Reading mutations at a nanobody interface

The target is an IDEAL domain-containing protein from Bacillaceae.

Target sequence: MNISGVIRGYMSKNMGVEEFIVHVATLMEKQLKEWDENYEVYVMKLTDYEFIVKNNDTYYGVDISADEIAELQNKNPFALDKKLWIELEHQGLNILRGYGDYLDKVF

Starting nanobody, numbered sequentially rather than by an antibody scheme: EVQLVESGGGLVQAGGSLRLSCAASGFTLDDYSGYWYRQAPGKEREWVAAIGILGRTYYADSVKGRFTISRDNSKNTVYLQMNSLKPEDTAVYYCNVASMPLIRAPTDYWGQGTQVTVSS

Every structure here, and every gain, loss or tie, is computed rather than measured.

Q: The binder's R104, in CDR3, forms a salt bridge with target E40 and a hydrogen bond to target Y42. What does R104A do?

A: It is predicted to be neutral, and the starting design remains the running best. Alanine makes no steady target contact, so arginine's polar links seem to add little, perhaps because water competes for the same groups.

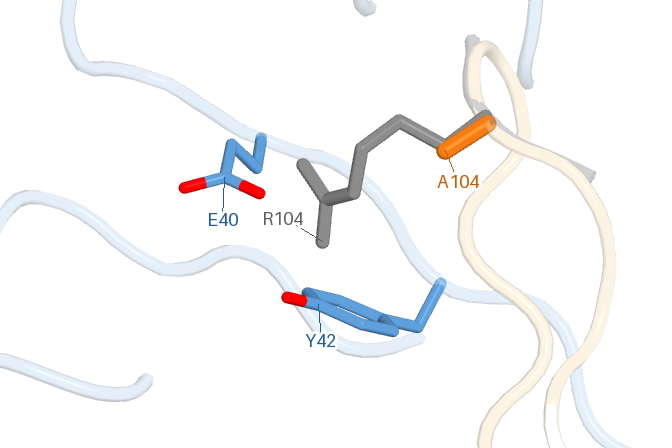
R104A near target E40 and Y42, with the old side chain gray, the new one orange and target residues blue. These views use one predicted model apiece and draw its polar contacts as dashes; some don't hold up in repeat predictions, and the text doesn't count them.

Q: In CDR2, L54 lies against target I52 and G61. How does L54I/R104L fare, which also replaces the arginine paired with E40?

A: It is predicted to bind worse and has no reliable pose. Since losing R104 was tolerated, suspicion falls on isoleucine's branching at 54, though leucine at 104 could also be responsible.

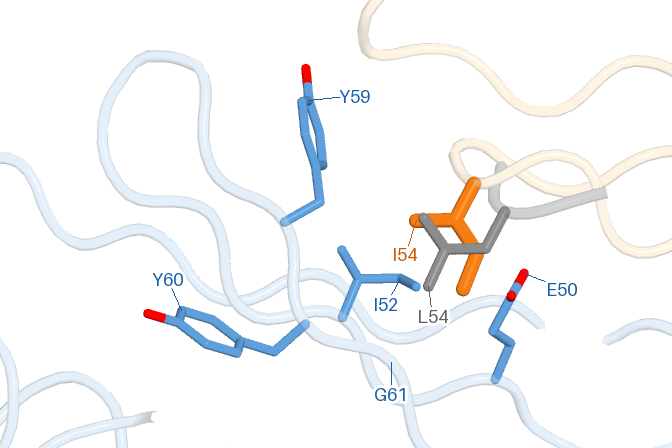
L54I beside target I52, Y59 and G61.

Q: The binder's G52, also in CDR2, only grazes target L46 and E50. What follows from G52E/L54M, which again changes the leucine on target I52?

A: By the model, this variant is less likely to bind, and its placement is uncertain. Glutamate may crowd the site or repel target E50, but methionine's share is unknown.

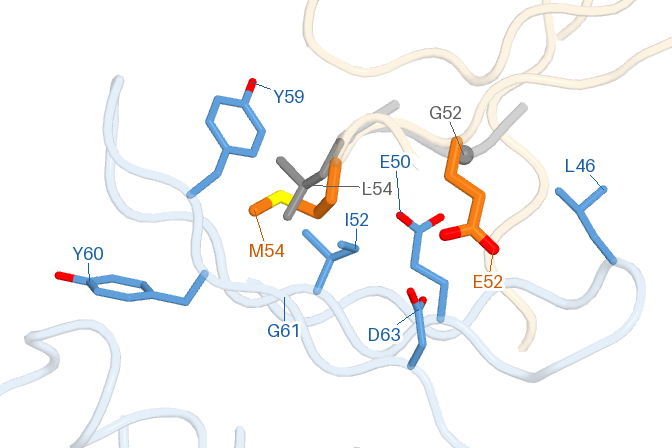
G52E/L54M near target L46, E50 and I52.

Q: R56 in CDR2 rests on target D63 in a salt bridge. M100 in CDR3 touches target M44 and bonds backbone to backbone with V43. What about R56Y/M100L?

A: The pair is predicted to be deleterious, and no dependable pose emerges. Tyrosine cannot balance the charge of D63, a plausible cost, although leucine may contribute.

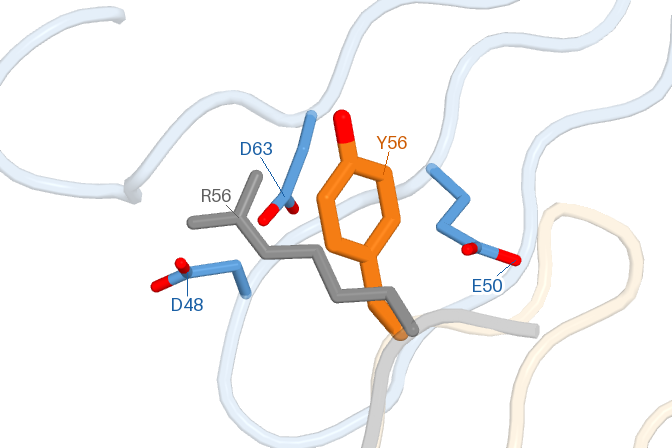
R56Y near target D48, E50 and D63.

Q: A98 in CDR3 hardly reaches target M44. What happens with A98I?

A: It is predicted to stabilize the complex and becomes the running best. Isoleucine now packs against M44, probably filling nonpolar space that alanine's methyl group left open.

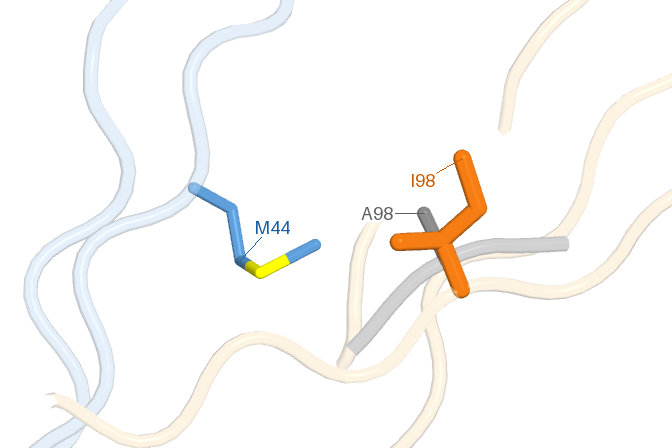
A98I beside target M44.

Q: With I98 on target M44 and neighboring S99 just brushing target Y42, how does I98L/S99I compare?

A: It is predicted to bind far worse, with no trustworthy pose. Leucine may fit M44 less well, or a bulky residue at 99 may disturb the loop; the two effects cannot be separated.

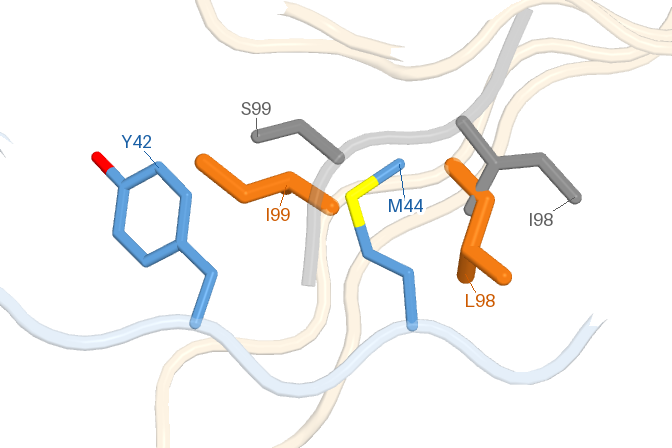
I98L/S99I near target Y42 and M44.

Q: The binder's S33, in CDR1, lightly touches target M44 and E50, while P101 in CDR3 sits against target Y42. What is the effect of S33I/P101M?

A: The model makes this variant much less likely to bind and cannot place it confidently. Proline may hold CDR3 in a useful shape that methionine relaxes, and isoleucine may be too large at 33.

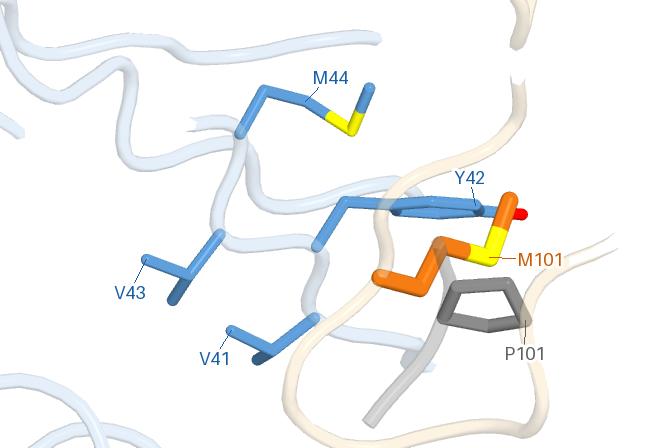
P101M, laid onto the earlier design's pose, near target V41, Y42 and V43.

Q: M100 touches target M44. L102, also in CDR3, meets target A25, E29 and V41, and its backbone bonds to that of V41. What does M100R/L102V bring?

A: The pair is predicted to be strongly beneficial and becomes the running best. R100 keeps the M44 contact and restores the backbone bond to target V43, absent from the previous running best. V102 keeps leucine's contacts and adds target T26, Y42 and V43, while binder I53 gains M44. Compact valine may let the loop settle closer between the target's helix and strand, but neither mutation is tested alone.

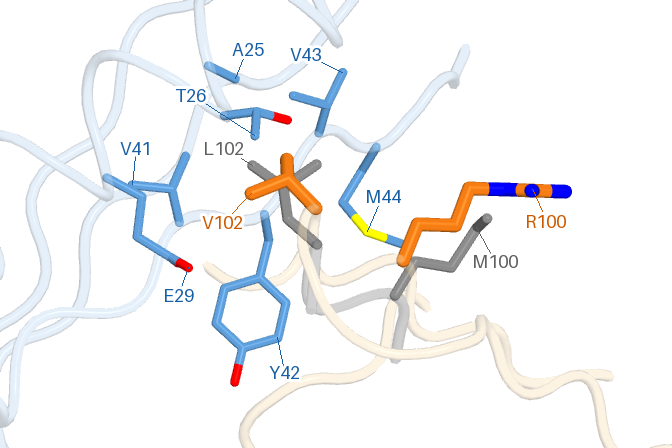
M100R/L102V among target A25, T26, E29, V41, V43 and M44.

Q: D31 in CDR1 forms a salt bridge with target K54 and hydrogen bonds to Y42 and Y59, though it lies near the like-charged E40. P101 rests on Y42. How does D31S/P101T do?

A: It is predicted to destabilize the complex greatly, leaving no reliable pose. Serine gives up the charge pairing and threonine lacks proline's ring, so either could be the cause.

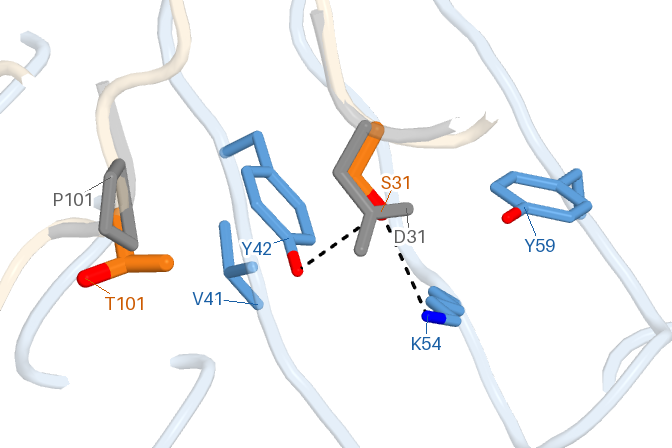
D31S/P101T near target Y42, K54 and Y59.

Q: The binder's L54 now lies against target I52 and Y59. What does L54P do?

A: This single mutation is predicted to bind much worse, and its pose is uncertain. Proline lacks leucine's reach and backbone NH, and may distort CDR2. Together with the isoleucine and methionine variants, this suggests that leucine's particular shape matters.

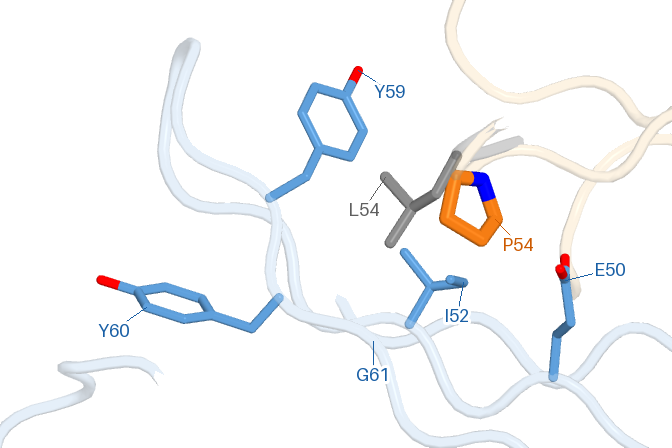
L54P, laid onto the earlier design's pose, near target E50, I52 and Y59.

Q: G52 still only skims target L46 and E50, and P101 still meets target Y42. What comes of G52Y/P101T?

A: The combination is predicted to be highly deleterious, with no convincing placement. There may be no room for a ring at 52, but P101T also appeared in an earlier large loss and could explain this one.

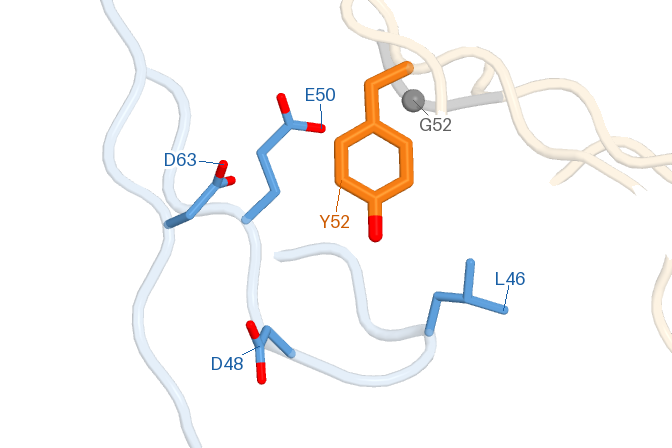
G52Y near target L46, D48 and E50.

Q: V102 nestles among target A25, T26, E29, V41, Y42 and V43. How does V102T, which trades a methyl for a hydroxyl, compare?

A: It is predicted to bind worse. Threonine keeps the backbone pairing and adds hydrogen bonds to E29 and the V41 backbone, but packs only against A25 and V41. The new bonds apparently do not repay the lost nonpolar contact and the cost of taking a hydroxyl out of water.

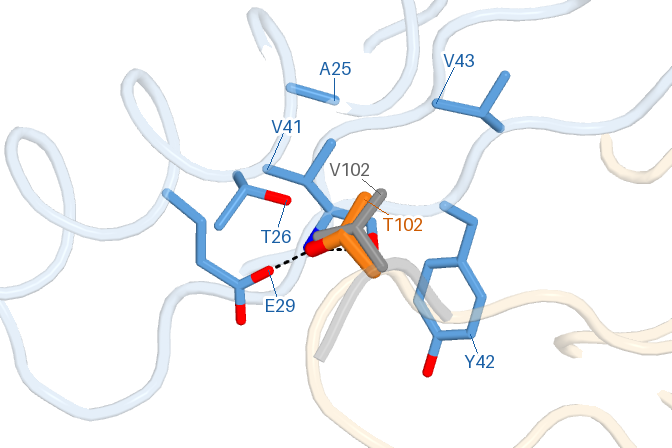
V102T among target A25, T26, E29, V41 and V43.

Q: The binder's S33 has only glancing contact with target M44 and L46, and I103 in CDR3 leans on target E29. What is expected of S33A/I103L?

A: The variant is more likely to bind, by the model, and becomes the running best. Both new residues touch what their predecessors did, and V102 loses its contact with target Y42, so the contacts do not explain the gain.

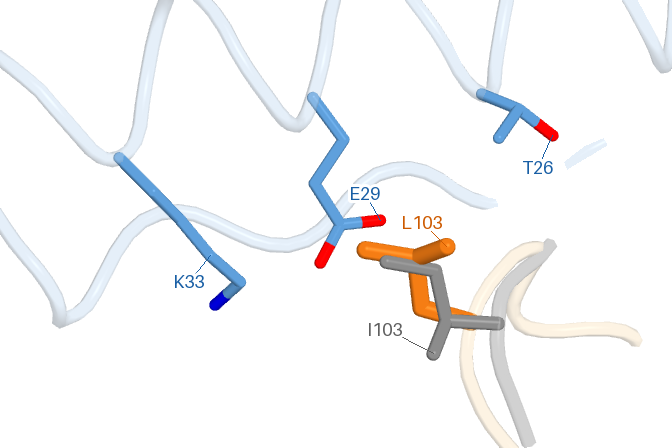
I103L near target T26, E29 and K33.

Q: What about G52N/P101Y, which changes the glycine near target L46 and E50 and the proline on target Y42?

A: It is predicted to bind far worse and lacks a credible pose. Every replacement of G52 or P101 so far accompanies a loss, suggesting that they shape their loops, though each came with a second mutation.

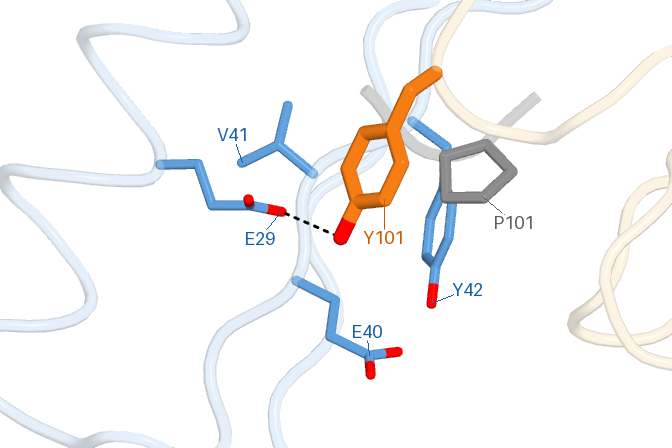
P101Y near target E40, V41 and Y42.

Q: P101 lies on target Y42, and V102 touches target A25, T26, E29, V41 and V43. How does P101L/V102L fare?

A: It is predicted to destabilize the complex severely, and no firm pose is found. Leucine at 102 gave a defined interface in the starting design, so losing proline is the likelier reason the pose disappears, though losing valine may add to the cost.

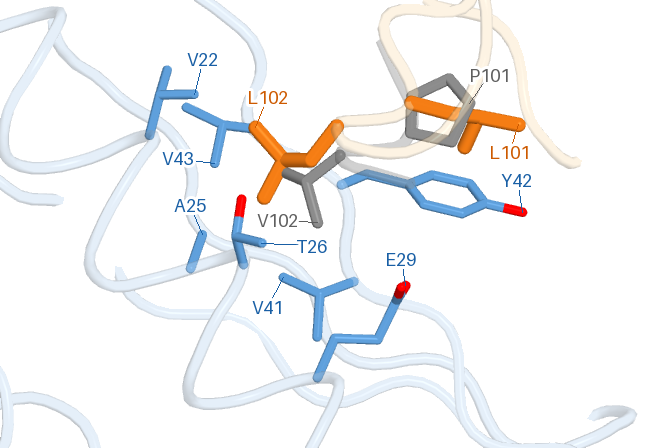
P101L/V102L near target A25, T26, V41 and Y42.

Q: The binder's L54 covers target I52 and Y59 and makes a backbone hydrogen bond with E50, while L103 touches target E29. What does L54W/L103I do?

A: By the model, it is far less likely to bind. I103 still meets E29. W54 hydrogen bonds to E50 and touches G61, but leaves I52 and Y59. Binder I53 loses its backbone bond with E50, and D31 moves near the like-charged target E40. The large ring probably displaces CDR2, although the reversion at 103 may also cost something.

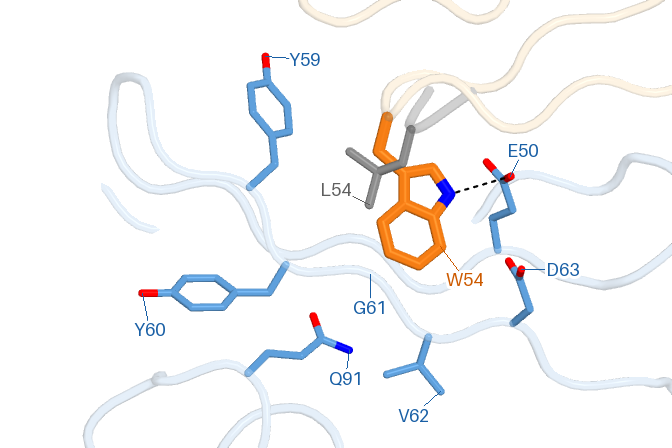
L54W near target E50, Y59 and G61.

Q: I53 in CDR2 contacts target M44, I52 and Y59 and has a backbone bond with E50. R56 pairs with target D63. What results from I53Y/R56H?

A: The pair is predicted to be strongly deleterious. Y53 keeps those contacts and adds target Y42, and binder L54 gains target G61. H56 touches D63, but with a hydrogen bond in place of the salt bridge. As with R56Y, lost charge is a plausible cause, though tyrosine could also strain the fit.

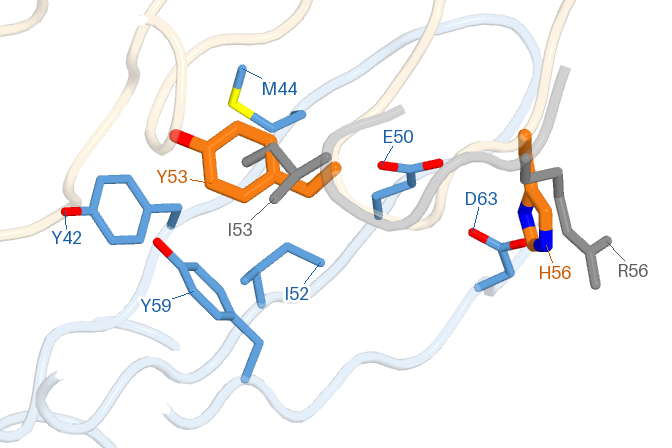
I53Y/R56H near target Y42, M44, I52, Y59 and D63.

Q: A105 in CDR3 has no lasting contact with the target. What does A105P change?

A: It is predicted to be neutral and is not carried forward. Proline makes no steady contact either, and the loop appears to tolerate its rigidity here.

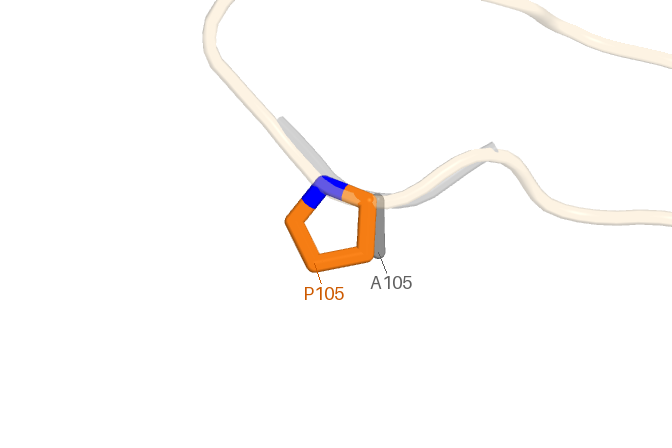
A105P, with no target residue close enough to be drawn.

The best design overall carries S33A/A98I/M100R/L102V/I103L. It is predicted to bind far better than the starting nanobody, with a confidently modelled interface.

Final sequence: EVQLVESGGGLVQAGGSLRLSCAASGFTLDDYAGYWYRQAPGKEREWVAAIGILGRTYYADSVKGRFTISRDNSKNTVYLQMNSLKPEDTAVYYCNVISRPVLRAPTDYWGQGTQVTVSS

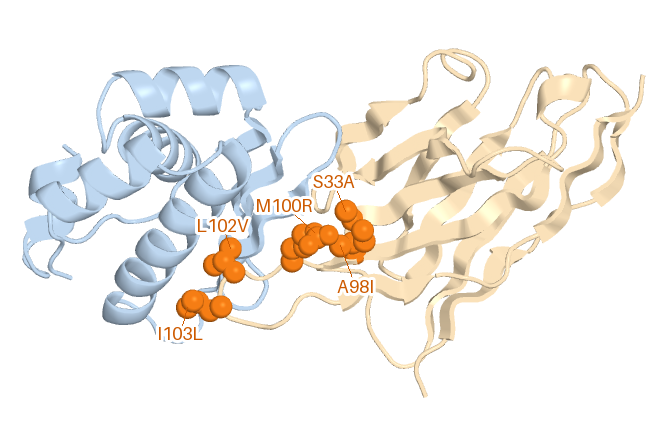
The final complex, with the target pale blue, the binder pale orange and side chains that differ from the start as orange spheres.

The predictions favor a binder whose CDR3 pairs with the target's strand, through backbone bonds from R100 to target V43 and from V102 to target V41. Around that pairing they favor well-fitted nonpolar side chains: isoleucine at 98 against target M44, proline at 101 on target Y42, and valine rather than polar threonine at 102, beside target A25 and T26. Arginine at 100, leucine at 103 and alanine at 33 belong to favored pairs, so their individual worth is unknown.

Elsewhere, the favored design keeps binder I53 and L54 over target I52 and Y59, and binder Y35 and Y58 on target L46, though these two tyrosines are untested. It also keeps an acid at binder 31 for target K54 and a positive charge at 56 for target D63. Binder positions 104 and 105 appear more forgiving.

The predictions argue against proline at binder 54 and a hydroxyl at 102. Less directly, since these changes came in pairs, they argue against other replacements of L54, any substitution tried at G52 or P101, bulk at 33, 53 or 99, and removing the charges at 31 and 56. On this target, extra contacts or hydrogen bonds alone do not ensure better predicted binding.